# Shaping a helical minibinder against a Tuwongella immobilis protein

A lone phenylalanine is the only aromatic residue in this site. It sits on a β-strand, among small polar side chains, methionines and loops carrying prolines and charged residues. The target is a carboxypeptidase regulatory-like domain-containing protein from Tuwongella immobilis, and the binder is a helical miniprotein of 78 residues.

Target sequence: MTRLTAVMLVLVGTLVGCEGKPEMRSEPKPIQGKVSLASGKAPKGVTLSLQPMDNGVPVGMKVGADGSFSGQAIPGKYMFFFTVPEDAKGADRSAAMEGIKLIPEAYRSPKEANVVDVKSGSDIAIEVK

Starting binder: SLLEYIERQFRIVMGLPVSPQMRRILRIQLRQLRLAVRELRELERRGAPRAEIEAMREEVRMFSRILLLMFEEVRREQ

The predicted pose of the binder on its target:
Amino acid sequence: MTRLTAVMLVLVGTLVGCEGKPEMRSEPKPIQGKVSLASGKAPKGVTLSLQPMDNGVPVGMKVGADGSFSGQAIPGKYMFFFTVPEDAKGADRSAAMEGIKLIPEAYRSPKEANVVDVKSGSDIAIEVK
Amino acid sequence: SLLEYIERQFRIVMGLPVSPQMRRILRIQLRQLRLAVRELRELERRGAPRAEIEAMREEVRMFSRILLLMFEEVRREQ
């Protein structure tokens, strides 16, 4: 069972040193695609999360009623997984909670087996078996 | 602090039999979190616009949450 841990954000400036050069980042580019479930249903309202496998920034995108998603991301390889948006409220939260039920447990946390190559200019296909 | 907690969890997780690929991912993501925290600190120090500060706080939250999920996944795989 996947446990979502609430994260308390505490600003502590003294822990980050000013040593070495910051790692250079590529610019995010527009991306879009579709999530397909084996059931044929769309997991409307869940967040598609992309965790970079190389240099990059994690990305979260809401999944639409037709399974579509769009956003901005640095092109590259990502582990993909699905979550209920942390800040979802009311009807949005209820929809996300229903949508996440359609997602198998194996796709609810970052796993090395679940990889997608994110590219700009072509639709990204994410299949959930 | 949250960063200190995450760094302690990171050291614990890196002591487990984690694949070389996962080790690399965890190291990169901890570095990204450290950079985001450093940037947030700098924005606050120079009195940047509130919207800019809050956007960086959200980025720090996102990195933190994802790292904690990865630690949990690594432990579950043991």
């Amino acid at each position: 069972m996947t446990r979502l841990t609430a994260v308390m954000l505490v600003l502590v400036g003294t822990l980050v040193g000013c040593e070495g050069k910051p790692e250079m980042r590529s610019e995010p580019k527009p991306i879009q695609g579709k999530v397909s479930l084996a059931s044929g249903k769309a997991p409307k309202g869940v967040t598609l999360s992309l965790q970079p496998m190389d240099n990059g920034v994690p990305v979260g995108m809401k999944v639409g009623a037709d399974g579509s998603f769009s956003g901005q991301a640095i092109p590259g390889k990502y582990m993909f997984f699905f979550t209920v948006p942390e800040d979802a409220k009311g009807a949005d939260r209820s929809a996300a909670m229903e949508g996440i039920k359609l997602i198998p447990e194996a796709y609810r946390s970052p796993k090395e087996a679940n990889v997608v190559d994110v590219k700009s200019g072509s639709d990204i296909a994410i299949e959930v078996k | 602090s949250l960063l200190e907690y995450i760094e302690r969890q990171f050291r614990i997780v890196m002591g487990l039999p984690v694949s070389p690929q996962m080790r690399r991912i965890l190291r990169i993501q901890l570095r990204q979190l450290r950079l985001a925290v450093r940037e947030l600190r700098e924005l606050e120090r120079r009195g940047a616009p509130r919207a800019e500060i809050e956007a960086m706080r959200e980025e720090v939250r996102m990195f933190s949450r994802i790292l904690l999920l990865m630690f949990e996944e690594v432990r579950r795989e043991q």

All the structures and outcomes here are computational predictions, not experimental measurements. Each variant is made from the best design so far, called the reference, and is compared with it. The first reference is the starting binder, which the model cannot place on the target with confidence.

## 1. S19Q

S19Q scores below the reference. The mutation puts a longer polar side chain in the binder loop that precedes helix 2. Neither version settles into a dependable pose, so there are no contacts to account for the drop. The serine stays.

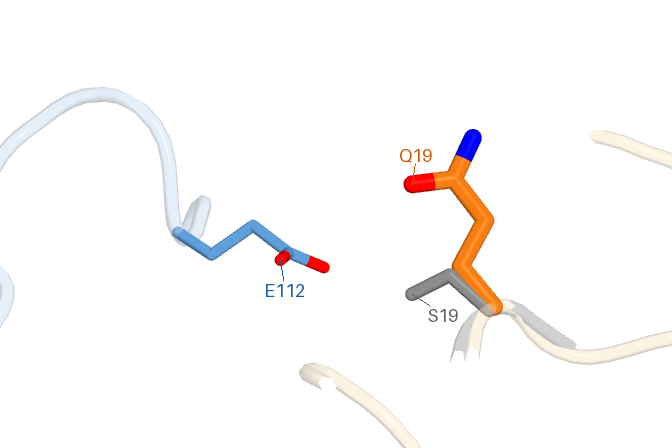
S19Q near target E112, with the old binder laid onto the new pose; in the close-ups the old side chain is gray, the new one orange and the target's residues blue. The close-ups each come from a single predicted structure, whose polar contacts are dashed; the text follows the consensus of the predictions, so the two can differ.

## 2. Q32T

With Q32T the design scores above the reference, and the mutation is carried forward. The glutamine version has no reliable placement, whereas the threonine, on helix 2, can be located at the edge of the target's G56 and V57. Glycine lets a neighbor come close to the backbone, and a compact side chain may suit that approach. The contact is faint, though, and only weakly explains the gain.

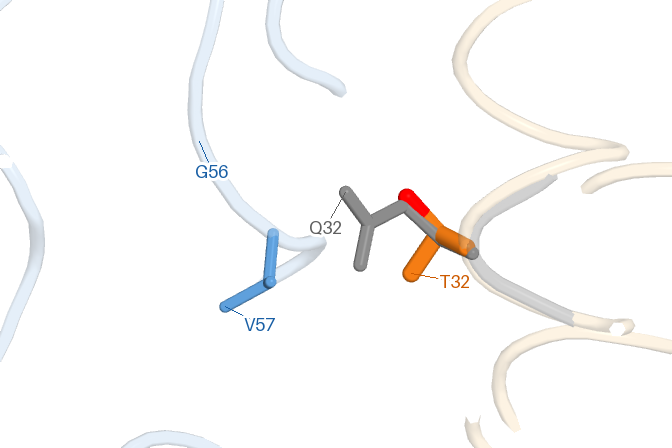
Q32T beside target G56 and V57, with the old binder laid onto the new pose.

## 3. R31E

R31E scores far above the reference and replaces it. This helix 2 position makes no lasting contact with the target as either arginine or glutamate, so the interface offers no direct explanation. The binder is rich in arginine, and reversing one charge might ease repulsion within the helix or change the overall electrostatics, but that is conjecture.

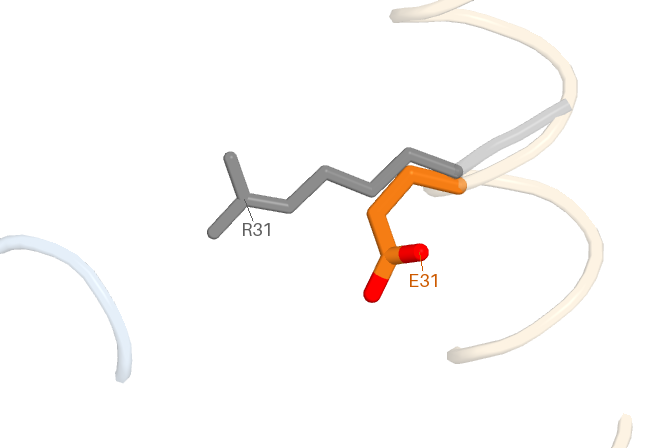
R31E, with no target residue close enough to be drawn.

## 4. R65F

The R65F variant scores far below the reference and is dropped. From helix 3, the arginine lies against the target's T83 and E86 and hydrogen-bonds to the backbone of V84. Phenylalanine keeps only the T83 contact. Its ring has no donor to offer a backbone carbonyl, so in this pose the likely cost is a lost hold on the loop that follows the strand.

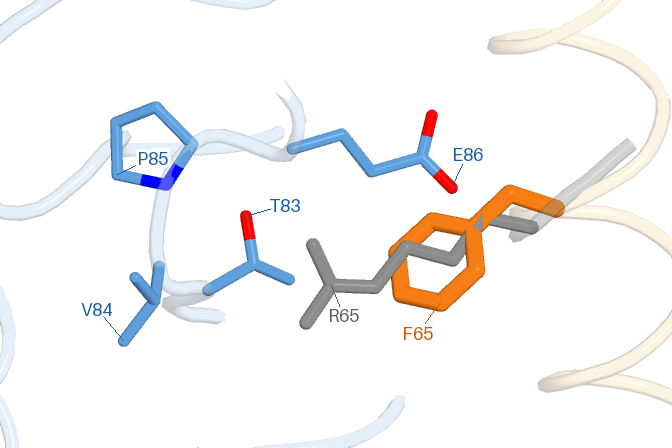
R65F next to target T83, V84, P85 and E86.

## 5. R24H

R24H also scores far below the reference. The arginine, early in helix 2, forms a salt bridge with the target's D54, and with histidine the binder no longer has a well-defined pose. Histidine is shorter and mostly uncharged at neutral pH, making it a poor substitute in that ion pair. The bridge may help to orient the binder at this stage, and R24 is retained.

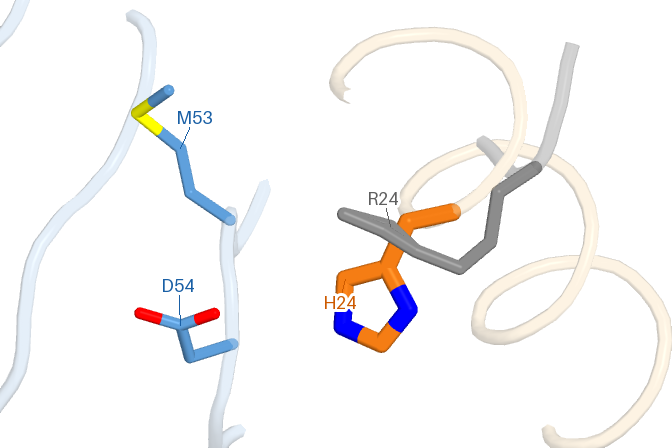
R24H alongside target M53 and D54.

## 6. I28N

Next comes I28N, which scores above the reference and is kept. On helix 2, isoleucine and asparagine alike just graze the target's D54, so the contacts do not distinguish them. One possibility is that a polar amide is more comfortable than a hydrocarbon beside the target's D54 and N55, although no new hydrogen bond appears.

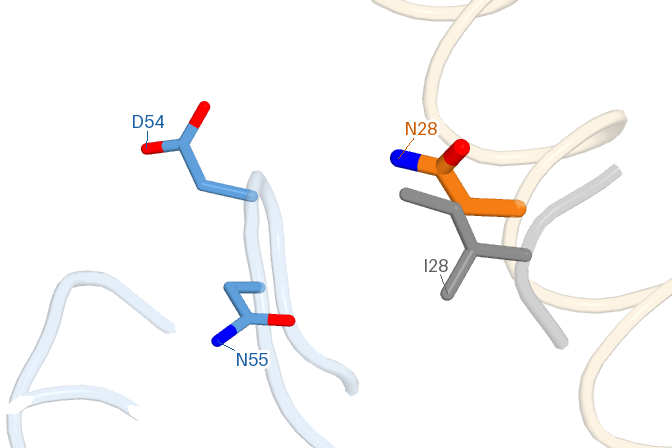
I28N near target D54 and N55.

## 7. L69P

L69P scores far below the reference, so the leucine remains. It projects from helix 3 onto the target's F81 and P110, whose rings make a good surface for an aliphatic side chain. Proline loses F81 and only brushes P110. It also lacks the backbone NH that a helix needs, so it probably disturbs the scaffold as well as the packing.

The binder shifts, and its R65 lets go of the target's T83 and V84. Binder Q29 gains hydrogen bonds to target Q51 and the G56 backbone, and binder E59 meets target V57, but these evidently do not compensate.

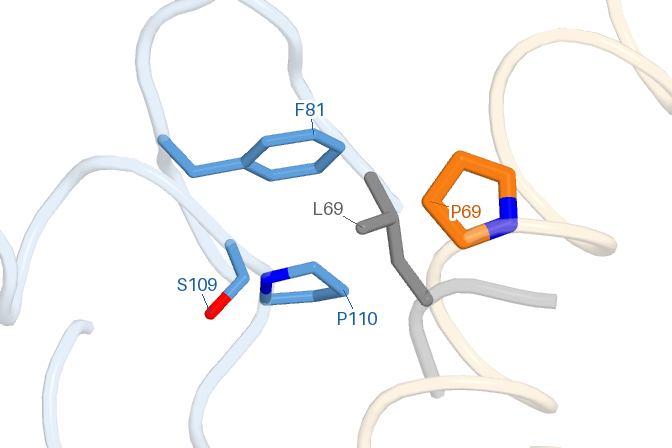
L69P facing target F81, S109 and P110.

## 8. T32D

Returning to position 32, T32D scores far below the reference. The threonine skims the target's G56 and P58, while the aspartate skims G56 and R3. The pose moves, and binder Q29 loses its packing against target Q51. Small size alone is therefore not enough here. A carboxylate may be hard to accommodate beside this uncharged stretch of loop, and aspartate is also a poor helix former. T32 stays.

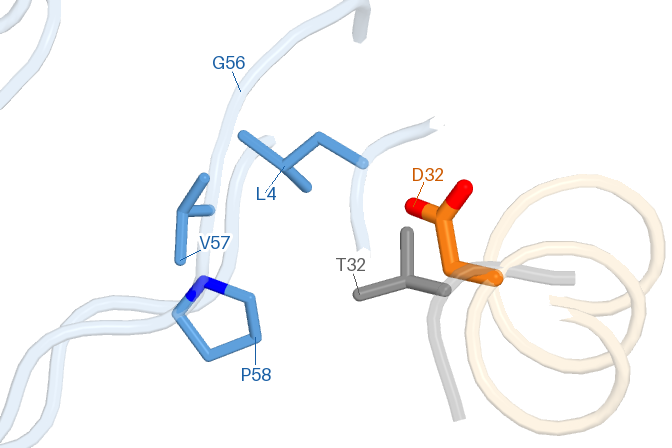
T32D with target L4, G56, V57 and P58.

## 9. L35G

L35G scores about level with the reference, which is left as it is. The leucine on helix 2 has only a glancing contact with L11, in the target's hydrophobic N-terminal stretch, and glycine has no persistent contact at all. Removing the whole side chain makes little difference, suggesting that this contact is incidental.

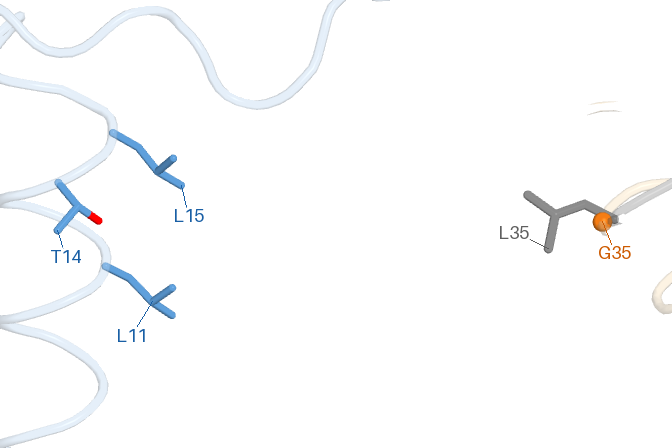
L35G near target L11, T14 and L15.

## 10. S19G

The S19G variant scores much the same as the reference and is not adopted. In the current pose the loop serine hydrogen-bonds to the target's E112, and glycine gives up that interaction. Such a bond at the rim of an interface competes with water, which could explain why it seems to be worth so little.

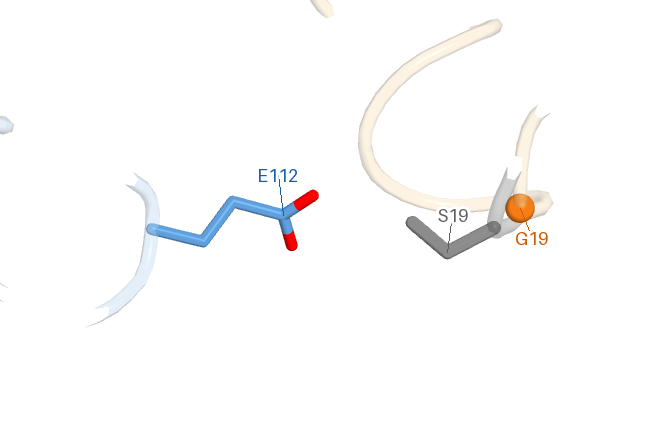
S19G beside target E112.

## 11. E58D

E58D scores on a par with the reference. The glutamate on helix 3 lies close to the target's D87, an unfavorable pairing of like charges. The shorter aspartate withdraws from the target, and elsewhere binder Q29 gains a hydrogen bond to target Q51. Both changes look helpful, yet they bring no clear benefit, so the repulsion may be mild. E58 is kept.

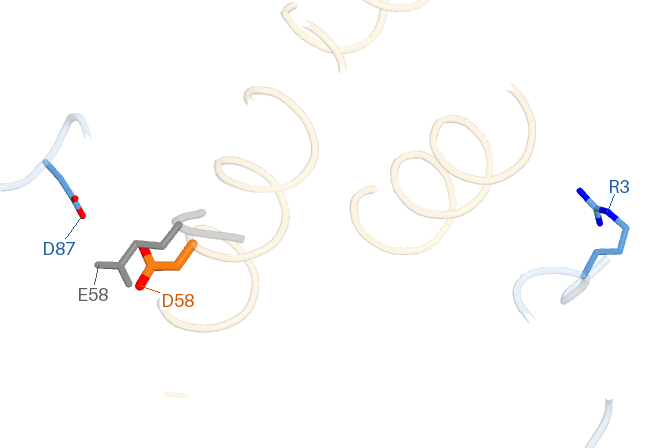
E58D with target R3 and D87.

## 12. E39Q/R65H/E73F

Together, E39Q/R65H/E73F score far below the reference, and none is carried forward. On helix 2, glutamine loses the contact that E39 makes with the target's V10. On helix 3, histidine at 65 still touches target E86 but gives up the salt bridge to it, the packing against T83 and the hydrogen bond to the V84 backbone.

Binder E73 hydrogen-bonds to the target's S109 and both lies against K111 and forms a salt bridge with it. Phenylalanine trades these for packing against F81, S109 and P110. Meanwhile binder M62 parts from target P58, and binder L69 from target P110. The lost polar interactions on helix 3 are a plausible cause, but the damage cannot be assigned to any one mutation.

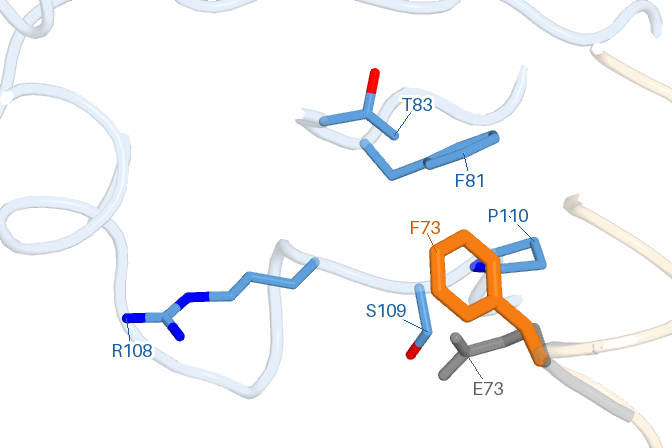
E73F among target F81, T83, R108, S109 and P110, with the old binder laid onto the new pose.

## 13. I66L

I66L scores far below the reference. The isoleucine on helix 3 sits centrally, against the target's Q51, P58 and F81. Leucine keeps P58 and F81 but loses Q51. The pose shifts, with binder R65 leaving target T83 and binder Q29 gaining a hydrogen bond to target Q51.

The two side chains are isomers, so the difference presumably lies in shape. This position seems to need a residue that reaches Q51 while staying in touch with both rings. The isoleucine remains in the reference.

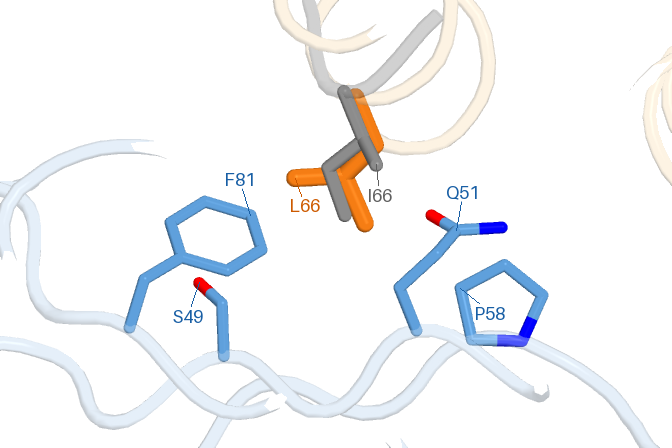
I66L surrounded by target S49, Q51, P58 and F81.

## 14. M70E

With M70E the design scores far below the reference. The methionine, one turn further along helix 3, rests against the target's Q51 and P110, and with glutamate the model can no longer dock the binder convincingly. A flexible, nonpolar side chain can mold itself between those residues. A carboxylate would probably have to shed water there without finding a compensating charge. M70 is retained.

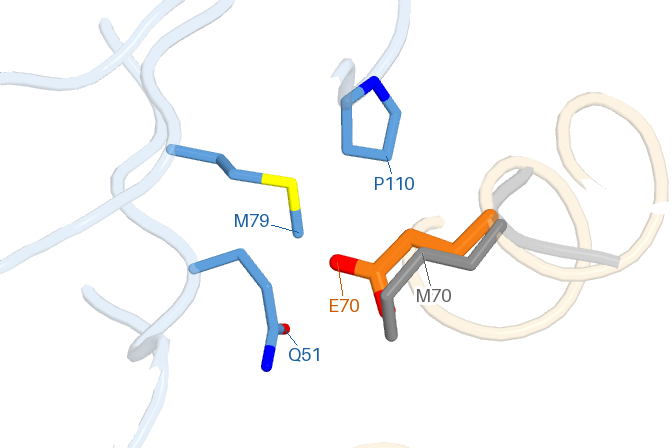
M70E near target Q51, M79 and P110, with the variant laid onto the earlier design's pose.

## 15. L35G/F63T/I66H

The combination L35G/F63T/I66H scores above the reference, and all three mutations are carried forward. Glycine at 35 again gives up the slight contact with target L11. On helix 3, F63 covers the target's V57 and P58, while the smaller threonine keeps only P58. Histidine at 66 preserves the isoleucine's contacts with target Q51, P58 and F81, extends to S49 and adds a hydrogen bond to Q51.

Elsewhere, binder Q29 also hydrogen-bonds to target Q51, and binder E59 comes to rest against target V57. Binder E58 moves away from target D87, and binder M62 loses target V59.

An imidazole can pack as a flat ring and still make a hydrogen bond, which seems well matched to this partly polar patch. Since L35G alone makes little difference, the helix 3 pair is the likelier source of the gain, but no variant separates F63T from I66H.

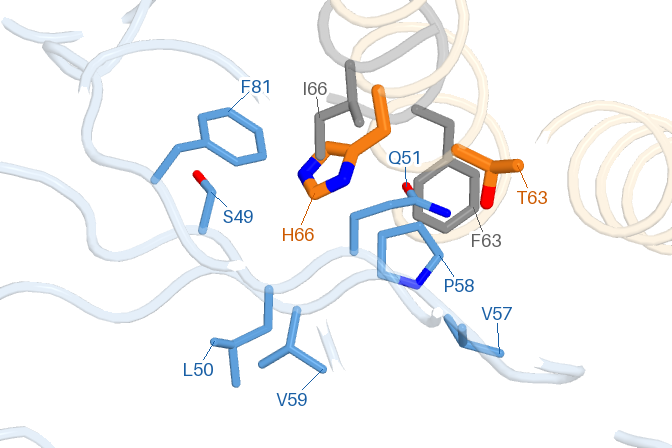
I66H and F63T against target S49, L50, Q51, V57, P58, V59 and F81.

## 16. R65Y

R65Y scores about the same as the reference and is not taken up. The arginine now lies against the target's E86 and forms a salt bridge with it, without the earlier T83 and V84 contacts. Tyrosine keeps the packing and loses the bridge. Binder Q29 gains contact with target P52, and binder E59 forms a salt bridge with target R25.

R65F is very costly in an earlier reference, where the arginine has a backbone hydrogen bond to lose. That difference, or the new contacts, may explain the tolerance here. Because the backgrounds differ, the tyrosine hydroxyl cannot be given the credit.

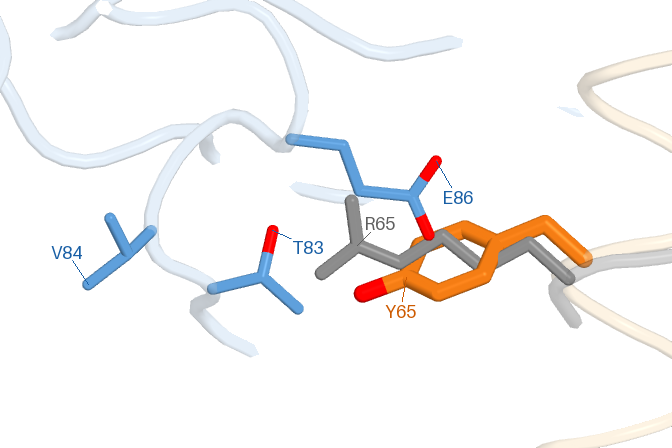
R65Y next to target T83, V84 and E86.

## The final design

The best design is variant 15, which carries I28N/R31E/Q32T/L35G/F63T/I66H. It scores far above the starting binder, and its interface is predicted with confidence.

Final binder: SLLEYIERQFRIVMGLPVSPQMRRILRNQLETLRGAVRELRELERRGAPRAEIEAMREEVRMTSRHLLLMFEEVRREQ

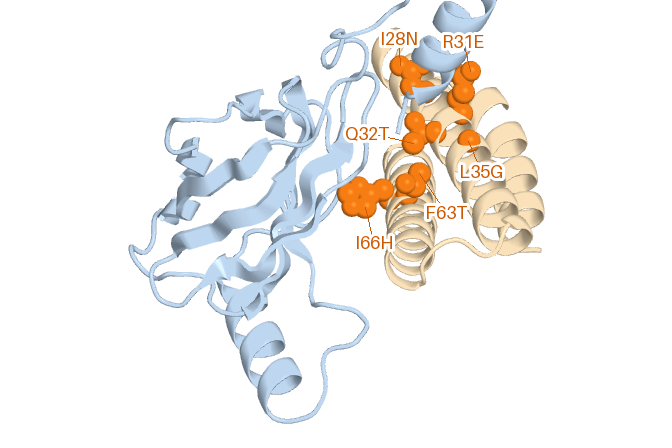
The whole final complex, with the target pale blue, the binder pale orange and the side chains that differ from the start shown as orange spheres.

## What this target wants from a binder

The predictions favor a helix laid across the target's Q51, P58, F81 and P110. Binder position 66 is central and appears to need a side chain that reaches Q51 as well as P58 and F81, as isoleucine and histidine do. Histidine, tested only alongside other mutations, adds a hydrogen bond. Beside it, nonpolar L69 and M70 cover the target's F81, P110 and Q51, while binder M62 and T63 rest on target P58.

Helix 2 supplies the other side of the interface. Binder Q21, M22 and I25 cover the target's M53 and M79, and binder Q29 hydrogen-bonds to target Q51, though that bond alone does not guarantee a better score. The models also prefer threonine at 32, asparagine at 28 and glutamate at 31, for reasons the contacts leave largely open.

At the rim, binder E73 pairs with target S109 and K111, although it is never mutated alone, and binder R65 pairs with target E86. Arginine is the safest choice at 65, with tyrosine tolerated in the final background. R24 is also worth keeping, even though its salt bridge is absent from the final model. The serine at 19 and the leucine at 35 seem dispensable, and position 58 accepts either acid.

The predictions argue against proline at 69, a carboxylate at 70 or 32, leucine at 66, histidine at 24, and phenylalanine at 65 when it displaces a hydrogen bond to the target's backbone.